The starting design was a 116-residue nanobody modelled against a bacterial uroporphyrin-III C-methyltransferase. All structures and binding effects described here were computed rather than measured.

Target sequence: MPIKTRRAYDPPTPDDGCRVLVDRLWPRGLKRETAGVDHWLRELAPSNELRQWFAHDPARWGEFRRRYADELQSPAAGTALAELRGLITAHPVVTLLYAARDTTCNNAEALRLWLEMEAGPGGT

Starting nanobody: QLQLVESGGGLVQAGGSLRLSCTASGSIGDSGWFRQGPGKEREFVAVITYRTGRAYYVDSVKGRFTISRDNAKNTLYLQMNSLKSEDTAVYYCAARDLRNPRKAYWGKGTRVTVSS

Co-folded model of the target and the binder:
């Protein structure tokens, strides 16, 4: 709801709110001046080992999400995760940006699902 | 419309402590503290998630500041220990309405001044 995902290559829209890139590397061919990226939190990206193992294989999606959740809870991600939680609290909408072509099984979608499972109204 | 009122700010010497409170007019969801120093942009300080109660802090305050909440009183707290001159700022409470989580609400702020 307050967290969206979009490809970094798609044109920014006013409905995107705060735009946060969550890839380890800057998307190839994307100009910084026009990308509309408000924050780049590369420490939230999956490890290179996990990304290479996943290789966008849909059969591995469930295990990818489990391993990525473990990485997000490690000290290496801690500062960036705290910053992202602050942005989510402060902005009506936060859009997680990614370069991958798969719009369903990508790191930004995995991060969104994990963030929503951890947060929310609770006890409704 | 959720209303947030901060209190507990003031003048304190470096090394001292203050406790900020933020009282909400209704139940709050994910919530936190932000601050704006002189001539600076507003920055994240600490947030606490409603469902898990997990706290997140900016690196510069880790080990010195503690965020907590009392859901029965609709109140958010920030315990600030070992204060430094760099902590001088207006501190703002921000929260989501637990029943209508789409919009962030902000208090008007409470001033904290840390003298050397």
């Amino acid at each position: 709801m307050p967290i969206k995902t979009r490809r970094a290559y798609d044109p920014p829209t006013p409905d995107d709110g705060c735009r946060v890139l969550v890839d380890r590397l800057w998307p190839r061919g994307l100009k910084r001046e026009t990308a509309g990226v408000d924050h780049w939190l590369r420490e939230l990206a999956p490890s290179n080992e996990l990304r290479q193992w996943f290789a966008h294989d849909p059969a591995r999606w469930g295990e990818f999400r489990r391993r990525y959740a473990d990485e997000l809870q490690s000290p290496a991600a801690g500062t960036a995760l705290a910053e992202l939680r602050g942005l989510i609290t402060a902005h009506p909408v936060v859009t997680l940006l990614y370069a991958a072509r798969d719009t369903t099984c990508n790191n930004a979608e995995a991060l969104r699902l994990w963030l929503e499972m951890e947060a929310g109204p609770g006890g409704t | 419309q959720l209303q947030l009122v901060e209190s507990g700010g003031g003048l304190v010497q470096a090394g001292g402590s203050l406790r900020l409170s933020c009282t909400a007019s209704g139940s709050i969801g994910d919530s936190g503290w932000f601050r704006q120093g002189p001539g600076k942009e507003r920055e994240f300080v600490a947030v606490i998630t409603y469902r898990t109660g997990r706290a997140y802090y900016v690196d510069s305050v880790k080990g010195r500041f503690t965020i907590s909440r009392d859901n029965a009183k609709n109140t958010l707290y920030l315990q600030m220990n070992s204060l430094k001159s760099e902590d001088t700022a207006v501190y703002y409470c921000a929260a989501r309405d637990l029943r209508n989580p789409r919009k962030a609400y902000w208090g008007k702020g409470t001033r904290v001044t840390v003298s050397s």

Numbering is sequential along each chain, with no antibody scheme, and residues belong to the binder unless assigned to the target.

The nanobody lay along a target helix, with Phe34, Phe44, Val47, Tyr56 and Trp106 covering the stretch from target Leu81 to Ala90. At one end, Asp59 hydrogen-bonded to target Thr79; at the other, Arg96 reached the backbone of target Ile88 and His91. The loop from Tyr50 to Arg54 met target Glu118, Ala119 and Pro121.

## Candidate 1: p.Ser31Gln

Ser31 only grazed target Thr89. Replacing it with glutamine was essentially neutral in the prediction, so the starting design remained the parent sequence, the best so far and the basis for the next candidate. Gln31 also just brushed that threonine, suggesting that its extra length found no useful partner.

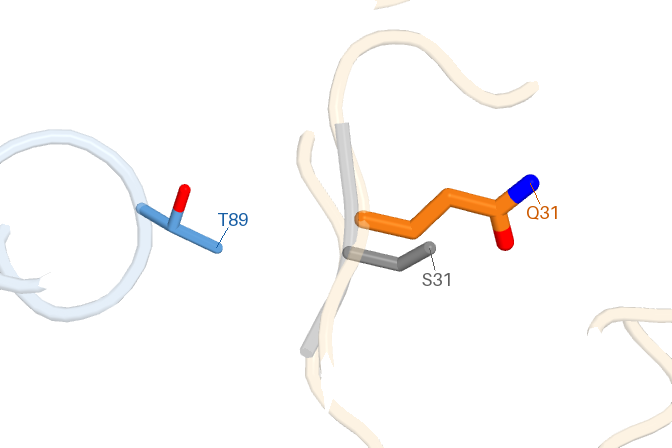
Close-up of p.Ser31Gln near target Thr89, with the old side chain gray, the new one orange and target residues blue. The close-ups each come from a single predicted structure, whose polar contacts are dashed; the description keeps to bonds found in a majority of the models.

## Candidate 2: p.Arg51Ile + p.Arg96Gln

Arg51 rested against target Ala119, while Arg96 hydrogen-bonded to the backbone of target Ile88 and His91. The pair brought a large predicted loss and was dropped. No reliable pose emerged. Glutamine may have been a poor substitute for a long, charged donor at 96, but the two effects could not be separated.

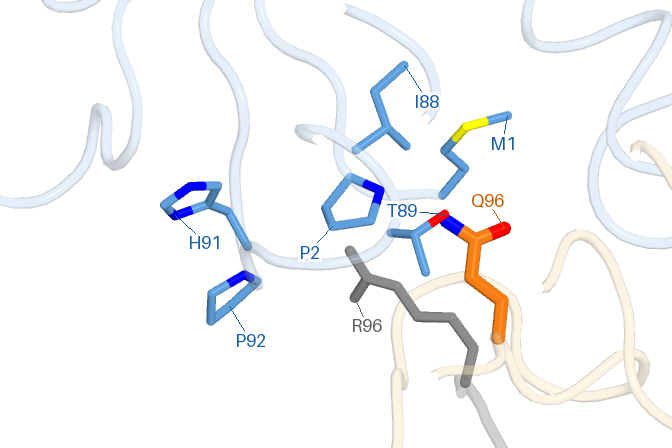
Close-up of p.Arg96Gln with target Ile88, Thr89, His91 and Pro92.

## Candidate 3: p.Tyr56Asp

Tyr56 lay across target Leu81, Ala82 and Arg85 and hydrogen-bonded to target Glu118. With aspartate, the modelled interaction became much weaker and the placement uncertain, so tyrosine stayed. The mutation probably sacrificed the ring's packing while bringing a negative charge toward the glutamate.

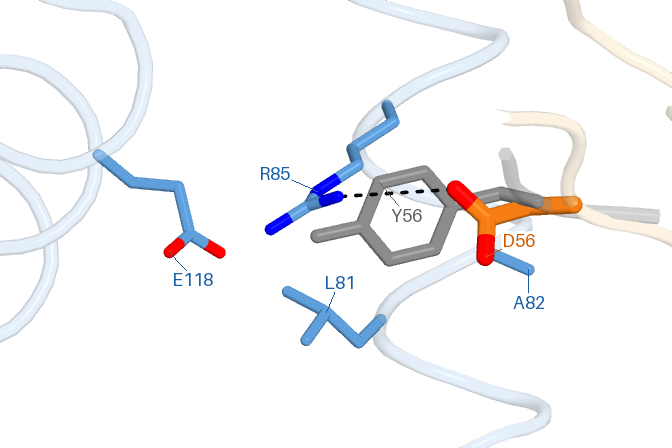
View of p.Tyr56Asp with target Leu81, Ala82, Arg85 and Glu118.

## Candidate 4: p.Arg51Lys + p.Arg54Lys

Arg51 contacted target Ala119, and Arg54 formed a salt bridge with target Glu118. This candidate came out ahead in the prediction and became the parent sequence. The lysines preserved both interactions, so the contacts did not explain the gain, and neither mutation could be credited alone.

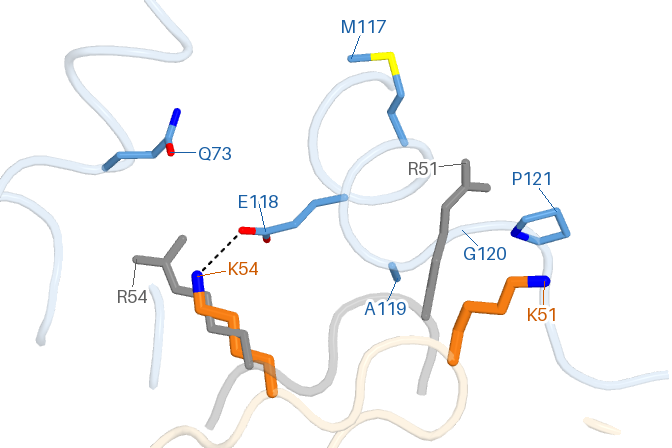
View of p.Arg51Lys + p.Arg54Lys with target Gln73 and Met117 through Pro121.

## Candidate 5: p.Lys54Phe + p.Arg102Ser

Lys54 paired with the charge of target Glu118, while Arg102 skimmed target Met1 and Pro92. The predicted effect was strongly negative, and neither mutation was kept. The binder could not be placed with confidence. Phenylalanine cannot form a salt bridge, which offered one explanation, though losing Arg102 may also have mattered.

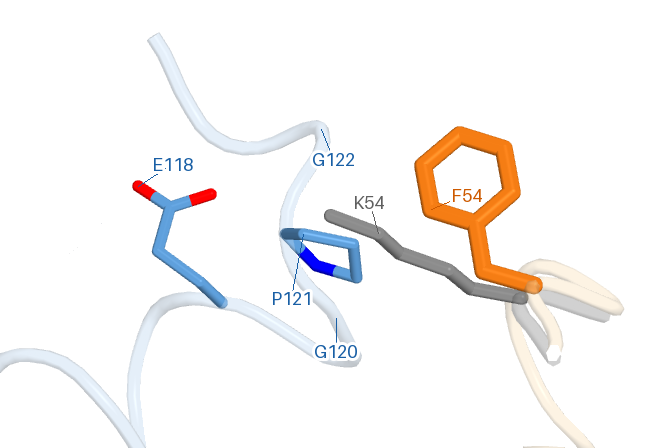
Close-up of p.Lys54Phe with target Glu118, Gly120, Pro121 and Gly122.

## Candidate 6: p.Arg96Gly

In the parent sequence, Arg96 leaned on target Pro92 as well as bonding to the backbone of target Ile88 and His91. Glycine was predicted to destabilize the complex greatly and was discarded. Although no dependable pose resulted, this single mutation suggested that a side chain reaching the end of the helix was important.

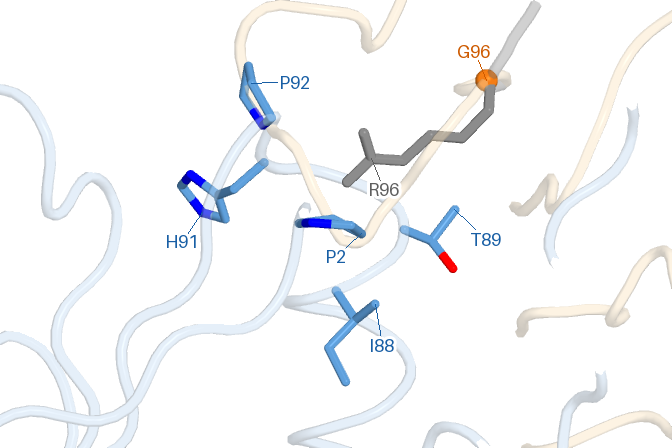
The p.Arg96Gly variant laid onto the parent's pose, with target Ile88, His91 and Pro92.

## Candidate 7: p.Val47Tyr + p.Tyr56Trp

Val47 sat against target Arg85 and Thr89, and Tyr56 linked the helix to target Glu118. The candidate fell far behind in the prediction, without a well-defined pose, and was set aside. Both mutations added bulk, so either could have crowded the helix; tryptophan also lacks tyrosine's hydroxyl.

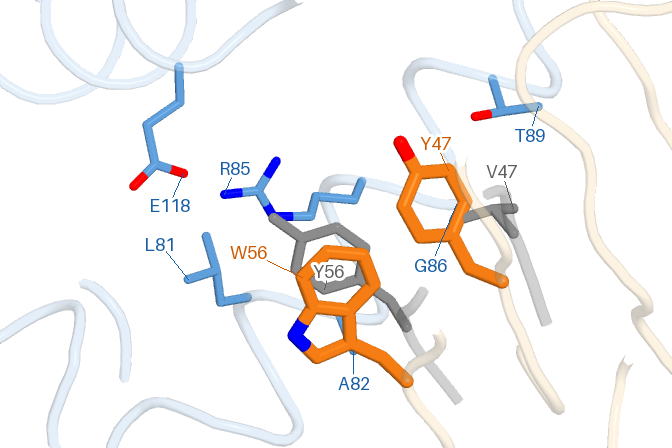
View of p.Val47Tyr + p.Tyr56Trp with target Leu81, Arg85, Thr89 and Glu118.

## Candidate 8: p.Tyr56Asn

Asparagine replaced the tyrosine that covered target Leu81, Ala82 and Arg85 and reached target Glu118. A large predicted loss followed, leaving the pose unresolved and the parent sequence unchanged. Because asparagine is neutral, charge alone was unlikely to explain the earlier aspartate result. Both probably lacked tyrosine's surface and reach.

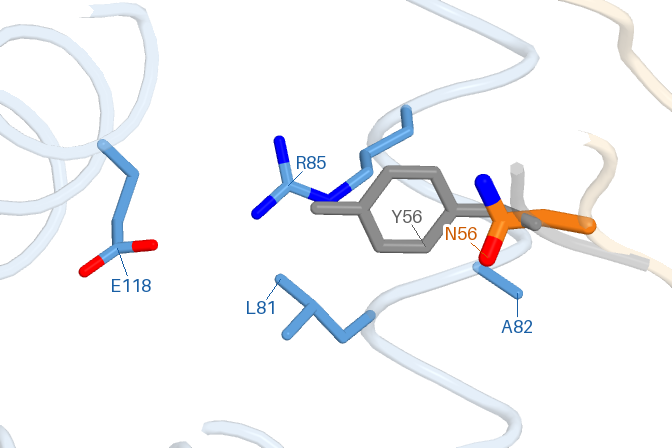
Close-up of p.Tyr56Asn with target Leu81, Ala82, Arg85 and Glu118.

## Candidate 9: p.Asp30Gln

Asp30 made only glancing contact with target Thr89. Glutamine made the modelled interaction far weaker, with no trustworthy placement, so aspartate was retained. Such a faint contact did not account for the loss; an effect on the binder's own loop shape was one possibility.

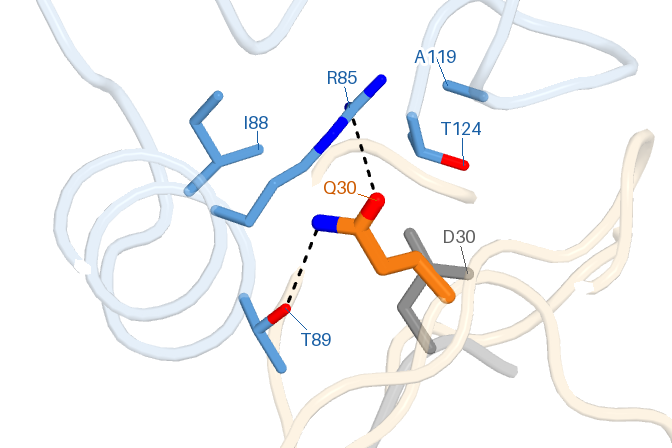
View of p.Asp30Gln with target Arg85, Ile88 and Thr89.

## Candidate 10: p.Lys51Val + p.Arg96Tyr

Lys51 touched target Ala119, and Arg96 engaged target Ile88, His91 and Pro92. Together the mutations were predicted to destabilize the complex severely, and both were dropped. The pose was uncertain. A rigid, neutral ring may have been unable to reproduce arginine's backbone bonds, although Val51 could have contributed.

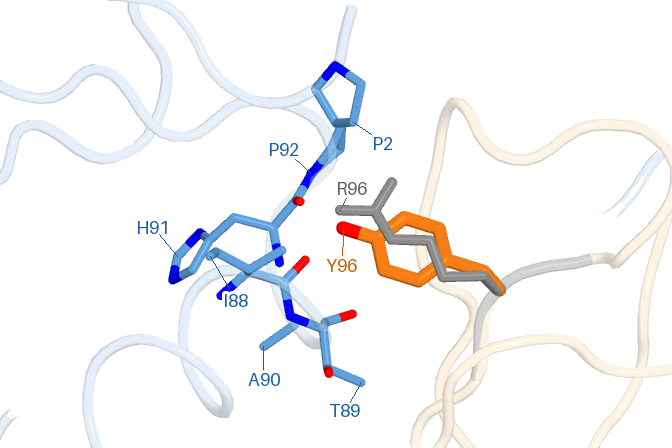
View of p.Arg96Tyr, laid onto the parent's pose, with target Ile88 through Pro92.

## Candidate 11: p.Gly32Leu

Gly32 lay just within reach of target Thr89. Leucine had a strongly negative predicted effect, yielded no reliable pose and was not adopted. There may have been little room for a side chain, or the binder may have needed glycine's backbone flexibility.

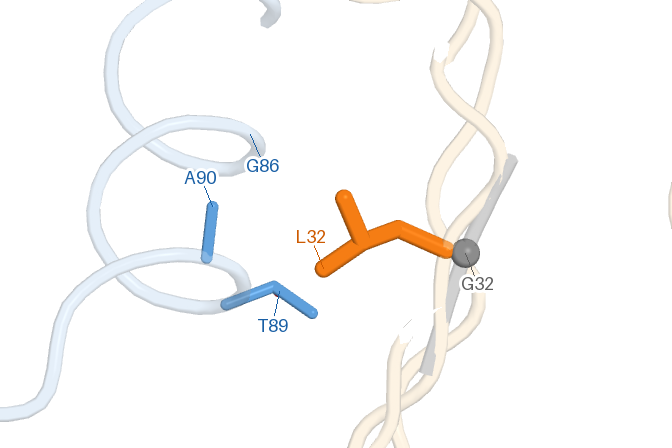
The p.Gly32Leu variant laid onto the parent's pose, with target Gly86, Thr89 and Ala90.

## Candidate 12: p.Tyr56Asp

This mutation recurred, now alongside Lys51 and Lys54, with Tyr56 still contacting target Leu81, Ala82, Arg85 and Glu118 in the parent sequence. It again came out far behind in the prediction and was discarded. No convincing pose formed, and the lysines apparently could not compensate for the missing tyrosine.

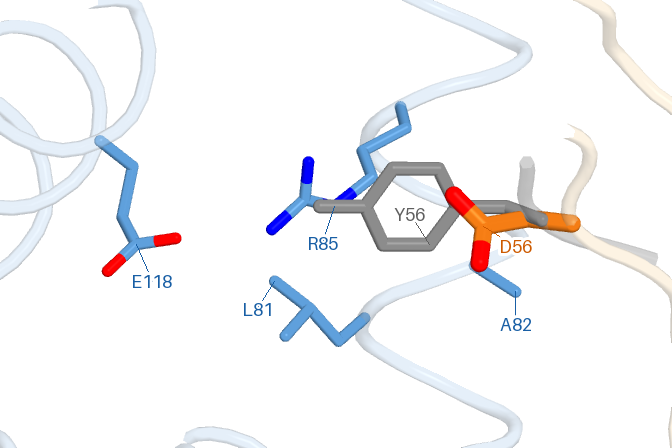
Close-up of p.Tyr56Asp with target Leu81, Ala82, Arg85 and Glu118.

## Candidate 13: p.Arg96Lys

Arg96 donated hydrogen bonds to the backbone of target Ile88 and His91 and rested on target Pro92. Lysine gave a predicted gain and entered the parent sequence. It kept those bonds, added another to the backbone of target Pro92 and packed against target Thr89. Carbonyls exposed at a helix's C-terminal end suit a positive donor, and lysine's compact tip may have fitted among them better than arginine's broad one.

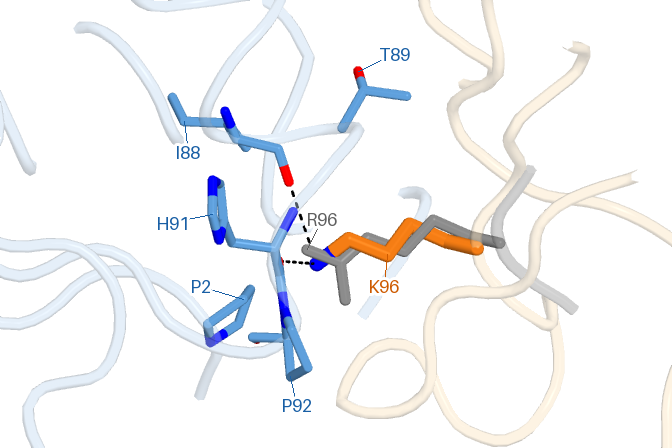
View of p.Arg96Lys with target Ile88, Thr89, His91 and Pro92.

## Candidate 14: p.Val47Ile

Val47 nestled against target Arg85 and Thr89. Isoleucine caused a large predicted loss and left the placement in doubt, so valine stayed. That one extra methylene cost so much suggested a tight fit against the helix, consistent with the earlier candidate containing Tyr47.

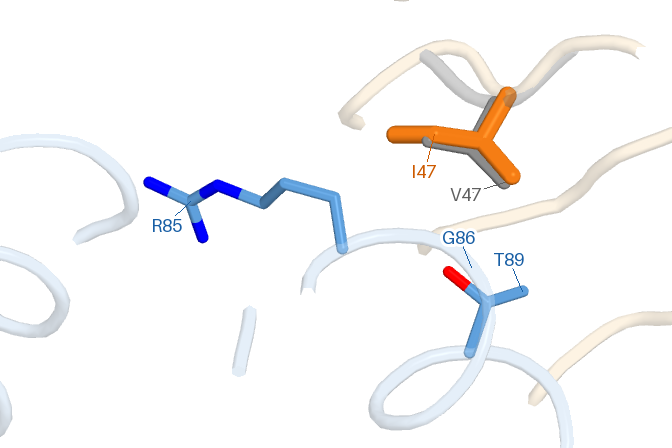
Close-up of p.Val47Ile with target Arg85, Gly86 and Thr89.

## Candidate 15: p.Ala104Val

Ala104 lightly brushed target Thr89 through Pro92. With valine the modelled interaction got stronger, and the mutation was carried forward. Val104 packed against target Ala90, His91 and Pro92, plausibly filling space that alanine had left open. Elsewhere, Arg102 gained a salt bridge with target Asp15 and contact with target Val93, while Lys96 lost its bond to target Pro92. Some of the benefit may therefore have been indirect.

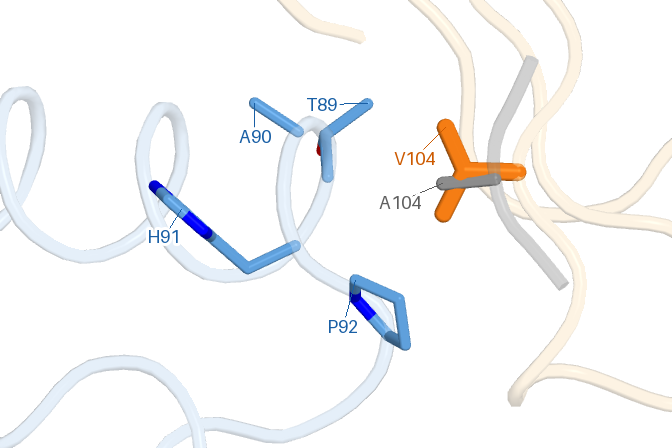
View of p.Ala104Val with target Thr89 through Pro92.

## Candidate 16: p.Thr49Arg + p.Val104Asn

Thr49 scarcely reached target Arg85 and Glu118, whereas Val104 sat against target Ala90, His91 and Pro92. The predicted effect was negative, and the parent sequence stood. Arg49 packed against target Arg85 and Ala119, bringing like charges together. Asn104 hydrogen-bonded to the backbone of target Ala90 and still touched target His91 and Pro92, but Arg102 lost its salt bridge to target Asp15. Repulsion or the missing bridge may have outweighed the new bond, though neither mutation was tested alone.

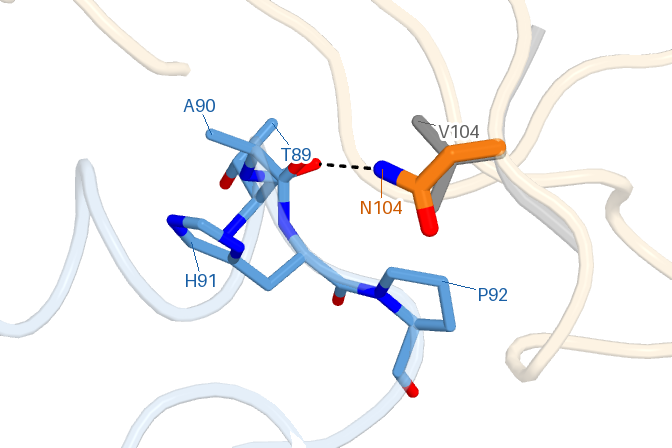
Close-up of p.Val104Asn with target Thr89 through Pro92.

## The resulting design

The best design was candidate 15, carrying p.Arg51Lys + p.Arg54Lys + p.Arg96Lys + p.Ala104Val. It came out far ahead of the start in the prediction, with a confidently modelled interface.

Final nanobody: QLQLVESGGGLVQAGGSLRLSCTASGSIGDSGWFRQGPGKEREFVAVITYKTGKAYYVDSVKGRFTISRDNAKNTLYLQMNSLKSEDTAVYYCAAKDLRNPRKVYWGKGTRVTVSS

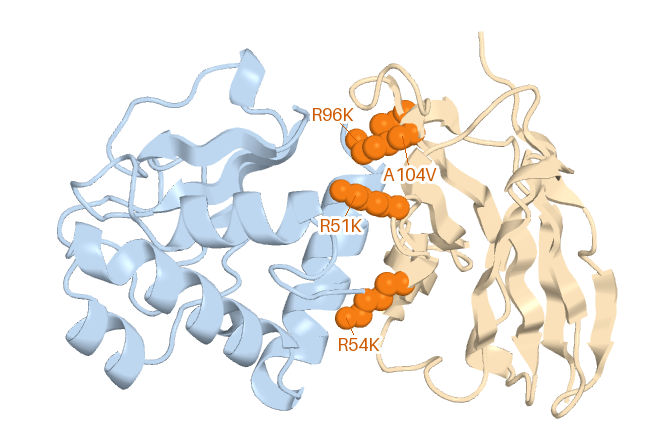
The whole final complex, with the target pale blue, the binder pale orange and side chains that differ from the start as orange spheres.

Along the target helix, the predictions favored tyrosine at 56 and a compact valine at 47. Phe34, Phe44, Asp59 and Trp106 also lined the helix, but were never varied. Where the helix ended, the preference was for a flexible positive donor at 96, with lysine the best tried, and a modest hydrophobic side chain such as valine at 104, with Arg102 reaching target Asp15. Lysines at 51 and 54 were favored as a pair, although neither was among the final interface contacts.

The predictions argued against short polar residues at 56, extra bulk at 47 and removal of the side chain at 96, and more tentatively against a positive charge at 49 beside target Arg85. They also favored leaving Asp30 and Gly32 in place, however little those residues touched the target.